Supplementary note: sequential side-chain replacements in a 90-residue minibinder against Eaa1

The target is Eaa1, in the sequence shown here, which may be one domain of the protein: MPKSPAERKAQQLPGSDLATVLGKWIPVSERMPIEFEAVIAFDGDQVYGEAMYSSDDGFTIDGYEPCDRLNLQNVTHWMPLPAAPQEVK
The minibinder from which the replacements begin: SPKSFGEFVRAVIDRLFELARRAPRSHQPAMRRRIRMFLKAKSFRRVLRIGRRDERLGMRLLRELARKMLRALEKRFGPDTREIERLLDQ

Here is the predicted structure of the unmutated complex.
């Protein structure tokens, strides 16, 4: 079977490296993100670099179509996105 | 102040994207993505359905939901949301 759309999108994650993933993974059993928080999510197999959490939707990512959202199945861990770089104005 | 639920919905959406437009350029694409995903959320669509039937309840629920979205944006990007909070309190 070809990779799912969500899996392909994760593998195209721009600018990712091991430094980005050195943070601590948080099990979903320990706590959930706040509503609408963007996070890095892990489903036991793939890392998804920007998911959004909502109690109604679970963890989702953008799909290929403009109106699509893809629900991530079986997310077991997440971590906050790193702080954005500060820009000098 | 908005005179209807529809006007309030448009005002909230406009102010969210204005917040992204005023942010540092490096943050703007990610902020717009978050706002678009919020607009697709089941909870947002439910509030729209409720507000068609009961505008006062719809406005109250949208205020609560938008505050949660603003908190998420603040946590990630640290923007000043006071102007949008004032709109939500009207």

Each effect described below rests on an interface score taken from a structure prediction model, so structures and outcomes alike are computed, not measured.

Candidate 1. The replacements are K42I, at the start of helix 3, and L65D, on helix 4. The pair is predicted to bind worse than the starting design, which stays the working design. There, the backbone of Lys42 hydrogen-bonds to the target's Asp57 and its side chain lies against the same residue, while Leu65 rests on the target's Phe36. The variant's interface is not placed reliably, so its new contacts are unknown. A likely reason is that Ile42 offers no charge to Asp57 and Asp65 puts one beside an aromatic ring.

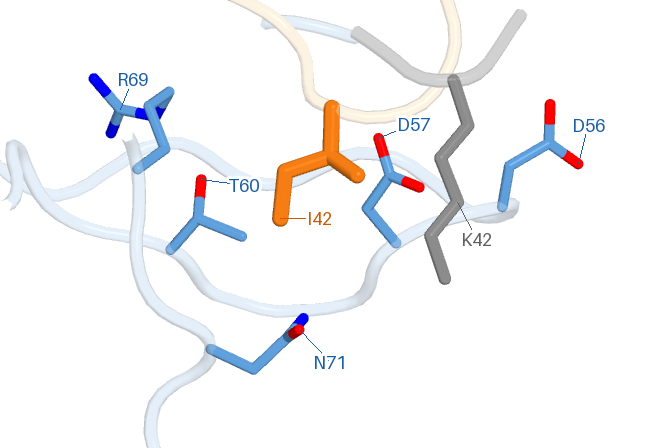
Close-up of K42I, with the old side chain gray, the new one orange and target residues Asp56, Asp57, Thr60, Arg69 and Asn71 blue. Each close-up shows one of several predicted models, with close polar atoms joined by dashes; a bond that most other predictions lack is treated as absent in the text.

Candidate 2. R46F on helix 3 is combined with R71E on helix 4. By the score the result is inferior, and the working design is unchanged. Arg46 forms a salt bridge with the target's Asp56, in a loop; Arg71 only grazes the target's Ile34. Neither new side chain has a dependable predicted position. Phe46 cannot carry the positive charge that pairs with Asp56, which probably contributes to the loss, though the share due to R71E remains open.

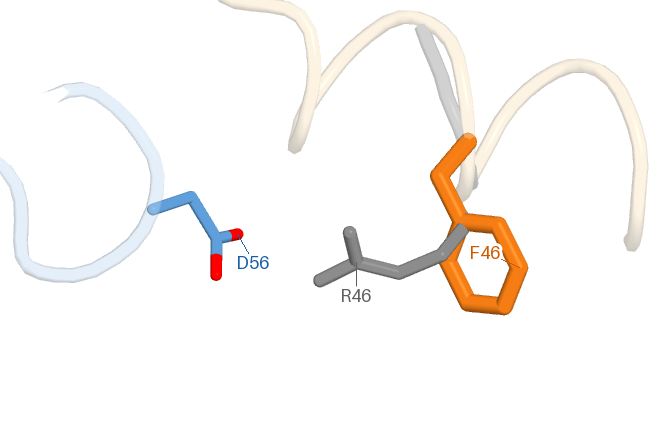
R46F laid onto the earlier design's pose, with target residue Asp56.

Candidate 3. F38S, on helix 2, is joined by R71Y, on helix 4. This candidate ranks lower and is set aside. In the working design Phe38 stacks its bulk against the target's Phe36, a strand residue, and Arg71 has only marginal contact with Ile34. The model gives no trustworthy placement for the variant. Serine is small and polar, so the loss of nonpolar surface against Phe36 is a plausible cause.

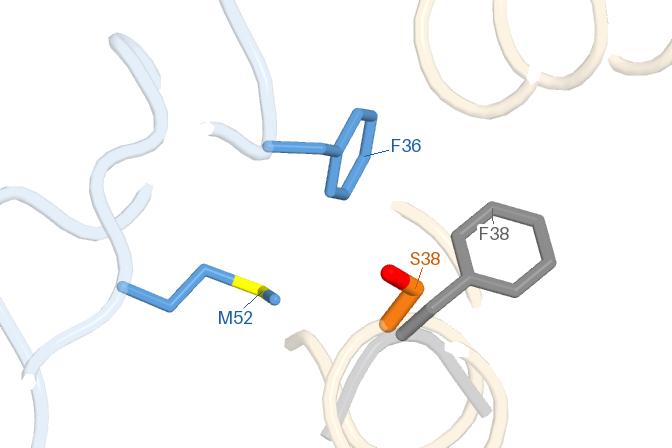
Close-up of F38S, with target residues Phe36 and Met52.

Candidate 4. Both replacements are on helix 4: A72E and K75R. Together they rank worse than the working design, which is kept. Ala72 sits against the target's Phe36, and Lys75 makes a salt bridge with the target's Glu37. Arginine keeps the charge at 75, whereas Glu72 brings both bulk and negative charge to a position held by a small methyl group. That mismatch may explain the drop, but the variant's contacts cannot be read with confidence.

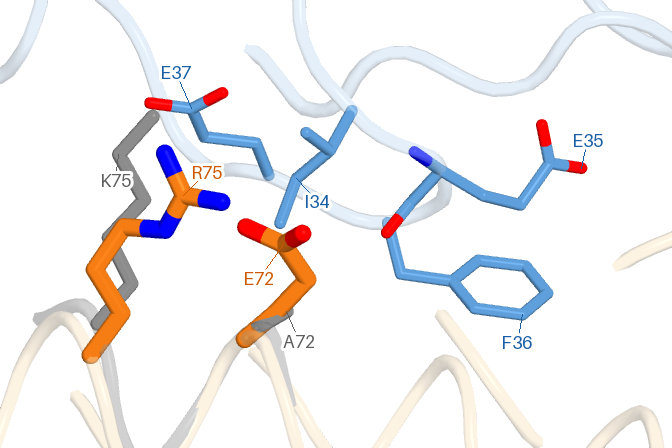
A72E and K75R laid onto the earlier design's pose, with target residues Ile34, Glu35, Phe36 and Glu37.

Candidate 5. A41S, in the loop after helix 2, accompanies K68R, on helix 4. The pair ranks level with the working design and is not carried forward. Ser41 now touches the target's Phe36 and Met52, and Arg68 exchanges Lys68's packing on Glu35 and Phe36 for salt bridges with Glu35 and Asp56. The binder also shifts, and Arg33 loses its salt bridge with the target's Glu50. Gains and losses of charge pairing may roughly cancel.

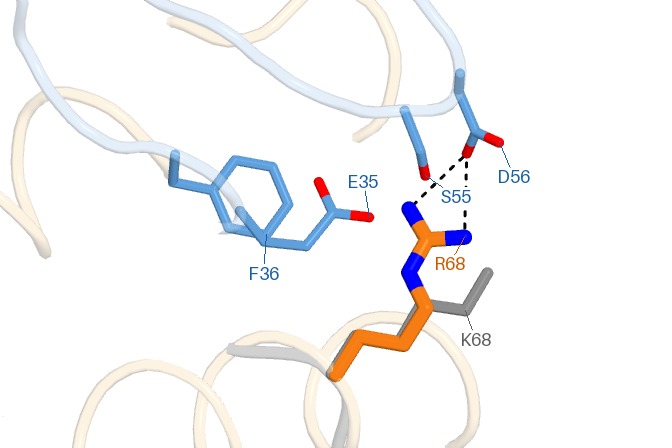
K68R, with the old binder laid onto the new pose and target residues Glu35, Phe36, Ser55 and Asp56.

Candidate 6. R33F and F38Y both fall on helix 2. The candidate is predicted to bind far worse, so the working design stands. Arg33 pairs with the target's Glu50, and Phe38 covers the target's Phe36. No firm interface is predicted for the variant. Phe33 cannot replace the lost charge pairing, and Tyr38 adds a polar hydroxyl to a side chain that was wholly nonpolar; either could matter, and the pair does not separate them.

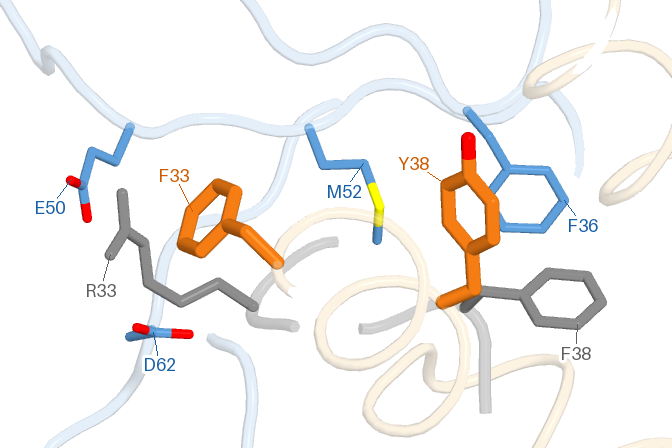
Close-up of F38Y and R33F, with target residues Phe36, Glu50, Met52 and Asp62.

Candidate 7. R34I on helix 2 is tried with A72L on helix 4. It ranks far lower than the working design and is dropped. Arg34 lies along the target's Ala38, and Ala72 touches the target's Phe36. The predicted complex is too uncertain to show what replaces these contacts. Leu72 is nonpolar, like alanine, but much larger, so crowding near Phe36 is a reasonable inference; the effect of Ile34 cannot be separated from it.

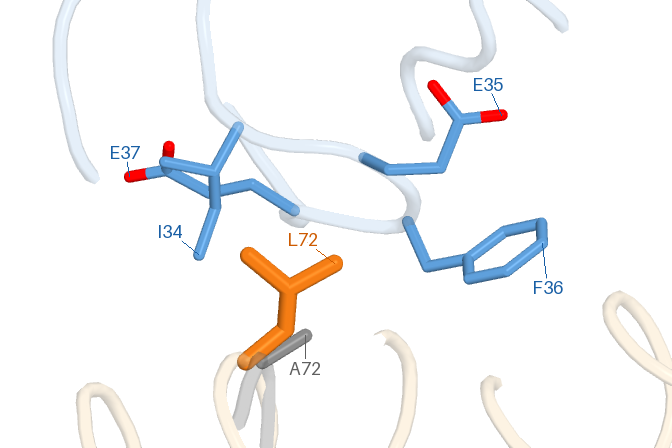
A72L laid onto the earlier design's pose, with target residues Ile34, Glu35, Phe36 and Glu37.

Candidate 8. K40R, at the end of helix 2, comes with R76I, on helix 4. The score barely distinguishes this candidate from the working design, which is retained. Lys40 hydrogen-bonds to the target's backbone at Pro66 and packs on Cys67 and Arg69; Arg40 instead forms a salt bridge with Asp62 but lies near the like charge of Arg69. Ile76 gives up Leu81 and the backbone of Pro82 for Ile34. With the pose shifted as well, the new contacts appear to compensate for the old.

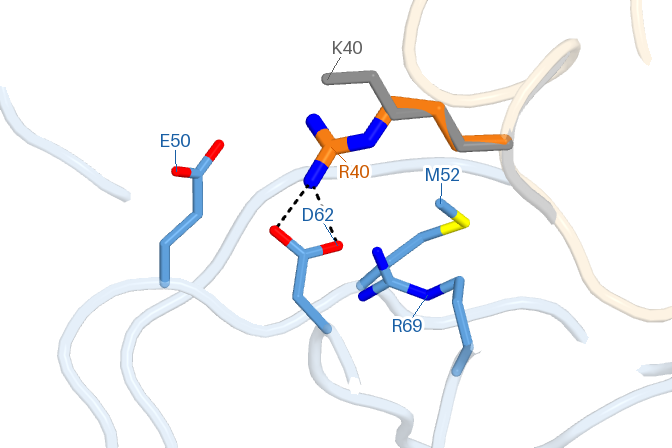
K40R, with the old binder laid onto the new pose and target residues Glu50, Met52, Asp62 and Arg69.

Candidate 9. P24R, in the loop before helix 2, is paired with K75H, on helix 4. The pair is superior by the score and becomes the working design. Pro24 only brushes the target's Glu87, and Arg24 finds no lasting contact. His75 gives up the salt bridge with Glu37 and rests on the target's Ile34. In the shifted pose, Arg34 reaches Phe36 and Glu37, while Arg33 loses Glu50. The shorter aromatic side chain may suit Ile34 better than lysine, but the change in pose clouds the credit.

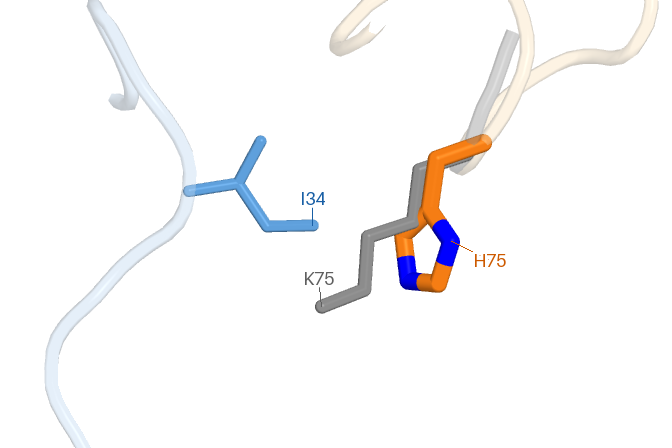
K75H, with the old binder laid onto the new pose and target residue Ile34.

Candidate 10. H27D and R34Q are both on helix 2. The combination is predicted to bind far better and is carried forward. Residue 27 has no steady target contact before or after. Gln34 keeps Arg34's packing on the target's Phe36 and Glu37 and adds a side-chain hydrogen bond to the backbone of Glu35. Elsewhere, Arg33 regains its salt bridge with Glu50. An uncharged polar side chain that can both pack and hydrogen-bond plausibly suits this strand edge, although H27D may contribute too.

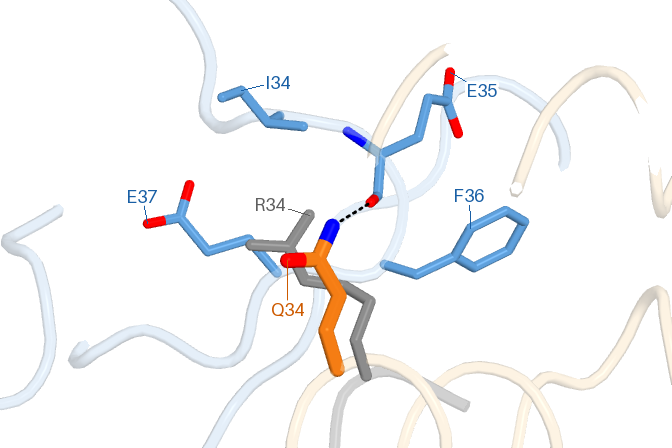
Close-up of R34Q, with target residues Ile34, Glu35, Phe36 and Glu37.

Candidate 11. L65F and A72P both alter helix 4. The candidate ranks far worse and is rejected. Phe65 gains firmer contact with the target's Phe36 than Leu65 has in the working design, while position 72 moves from Glu35 to Ile34. Contact at the interface therefore does not account for the fall. Proline is poorly tolerated within a helix, so strain in helix 4 is the likelier explanation.

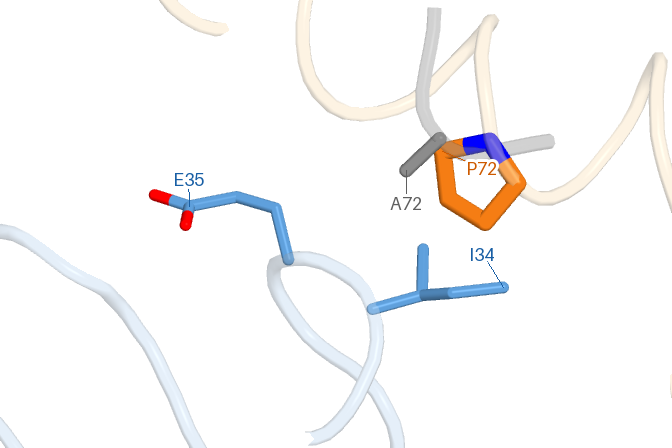
Close-up of A72P, with target residues Ile34 and Glu35.

Candidate 12. K42Y, on helix 3, is combined with A72R, on helix 4. By the score it is far inferior, and the working design persists. Lys42 packs on the target's Asp57 and Arg69 and hydrogen-bonds to Asn71; Ala72 rests on Glu35. The variant has no well-defined predicted interface. Tyr42 lacks the positive charge that suits Asp57, and Arg72 is far bulkier than alanine, so both may contribute.

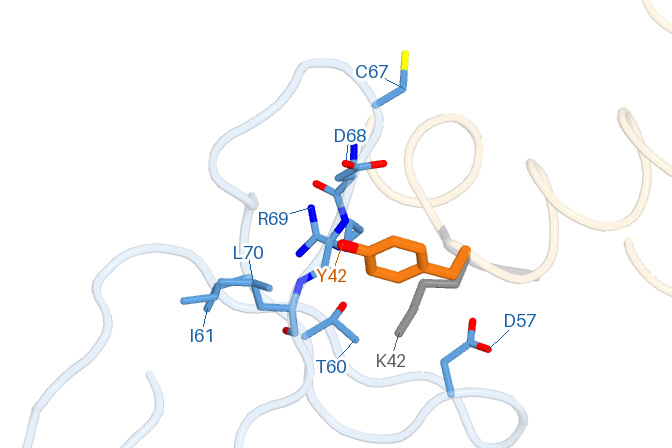
K42Y laid onto the earlier design's pose, with target residues Asp57, Thr60, Ile61, Cys67, Asp68, Arg69 and Leu70.

Candidate 13. The replacements are R33S, on helix 2, and R46K, on helix 3. This pair ranks lower, leaving the working design in place. Arg33 spans the target's Ala38 and Leu81 and forms a salt bridge with Glu50; Ser33 merely grazes Ala38. Lys46 keeps the positive charge but loses Arg46's salt bridge with Asp57. The loss of two charge pairs fits the weaker prediction.

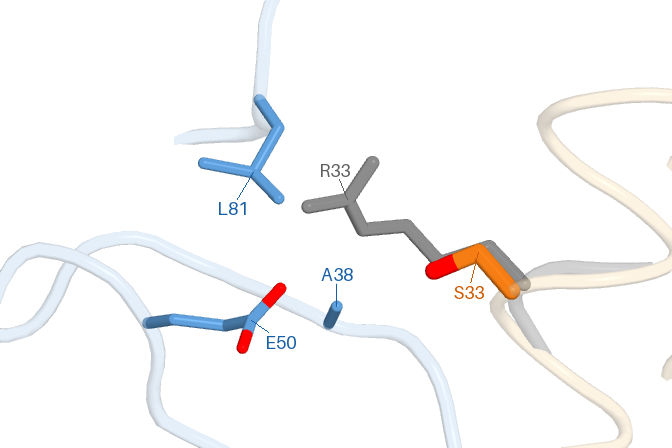
Close-up of R33S, with target residues Ala38, Glu50 and Leu81.

Candidate 14. R33K and K40V are both on helix 2. The outcome is far worse, and neither is kept. Lys33 preserves the salt bridge with the target's Glu50 and the contact with Ala38, but not the one with Leu81. Val40 still packs on Arg69 yet cannot form Lys40's salt bridge with Asp62. That missing charge pair is a likely factor, though the two replacements are not tested apart.

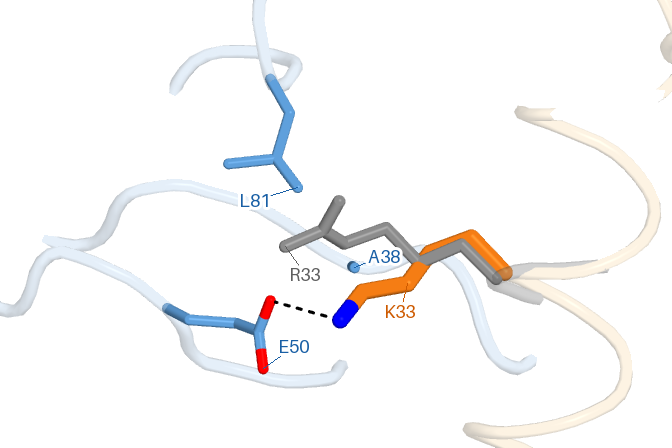
Close-up of R33K, with target residues Ala38, Glu50 and Leu81.

Candidate 15. I50V, on helix 3, and I84F, on helix 5, lie away from the target. The candidate ranks better and becomes the working design. None of the four side chains, old or new, has a steady target contact, so the interface offers no explanation. An effect on the binder's own packing is possible but is not shown.

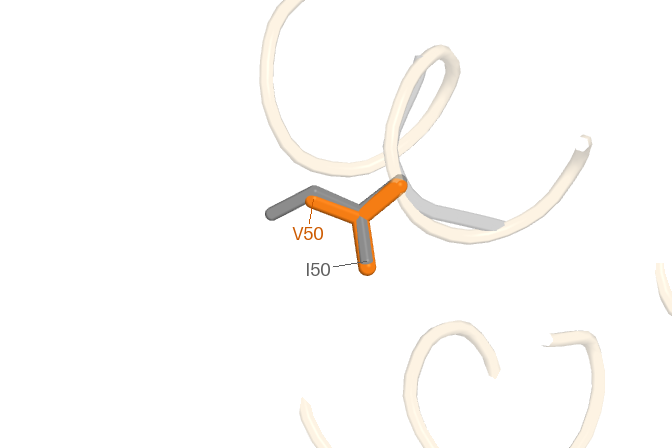
I50V, with the old binder laid onto the new pose and no target residue close enough to be drawn.

Candidate 16. A41S, in the loop between helices 2 and 3, is introduced with M59I, on helix 4. The pair is predicted to bind better, and both replacements are retained. Ser41 still only skims the target's Phe36 and Asp57, and residue 59 does not reach the target in either form. Nearby, the binder's Ser43 gains contact with Phe36. This small change hardly explains the improvement, and neither replacement can be credited alone.

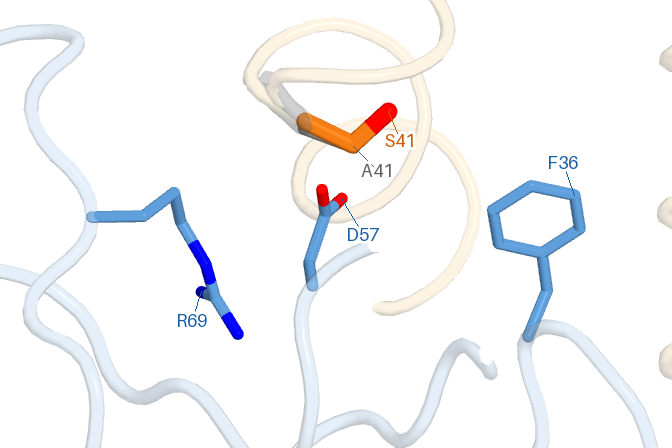
Close-up of A41S, with target residues Phe36, Asp57 and Arg69.

Candidate 17. D27Y and M37R are both on helix 2. The candidate ranks worse and is not adopted. Asp27 hydrogen-bonds to the backbone of the target's Ala84, whereas Tyr27 only packs there. Met37 lies against Glu50, Met52 and Arg69; Arg37 adds salt bridges with Glu50 and Asp62. More charge pairing does not bring a better prediction here. Part of the cost may be placing a charged side chain where a nonpolar one packs on Met52.

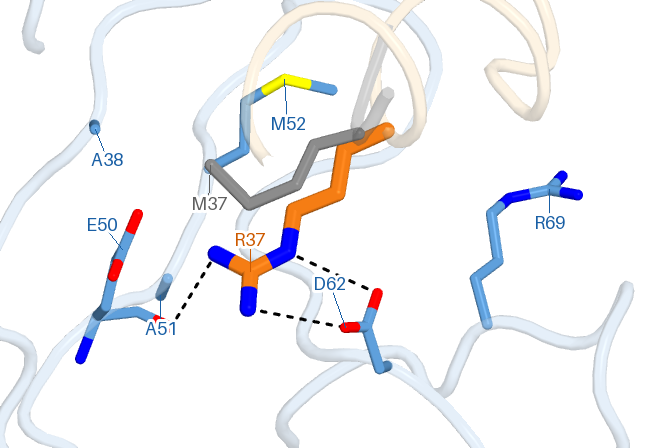
Close-up of M37R, with target residues Ala38, Glu50, Ala51, Met52, Asp62 and Arg69.

The overall best is the working design from candidate 16, which carries P24R, H27D, R34Q, A41S, I50V, M59I, K75H and I84F and is predicted to bind far better than the starting design: SPKSFGEFVRAVIDRLFELARRARRSDQPAMRRQIRMFLKSKSFRRVLRVGRRDERLGIRLLRELARKMLRALEHRFGPDTREFERLLDQ

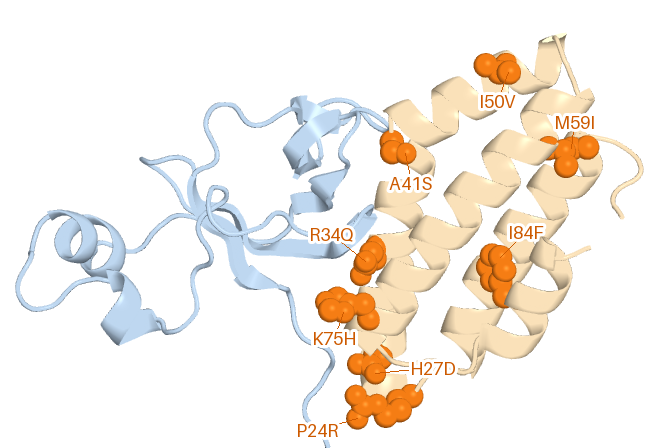
The whole final complex, with the target pale blue, the binder pale orange and the side chains that differ from the start shown as orange spheres.

What the predictions favor for Eaa1 is a nonpolar center ringed by matched charges. The target's Phe36 is the center, met by binder Phe38, Leu65, Met69 and Ala72. Position 38 favors phenylalanine over serine or tyrosine, and position 72 favors small alanine: glutamate, leucine, proline and arginine all accompany losses there, though always alongside a second replacement.

Around that center, the target's acidic residues call for basic partners: Arg33 for Glu50, Lys40 for Asp62, Lys42 for Asp57 and Arg46 for Asp56. Uncharged replacements at these positions all occur in losing pairs. Charge alone is not enough, since R33K and R46K also sit in losing pairs, while K40R appears in a neutral one. At position 37, methionine is preferred to arginine in the one pair that tests it.

Along the target's Glu35 to Ala38 edge, Gln34 is favored for packing and hydrogen bonding together, and His75 can serve beside Ile34 and Glu37. Near Ala84, Arg24 and Asp27 supply hydrogen bonds to the target's backbone in the final model. The predictions advise against bulk at 72, lost charge opposite the acidic residues and proline within helix 4. Because every candidate combines two replacements, these remain preferences rather than isolated effects.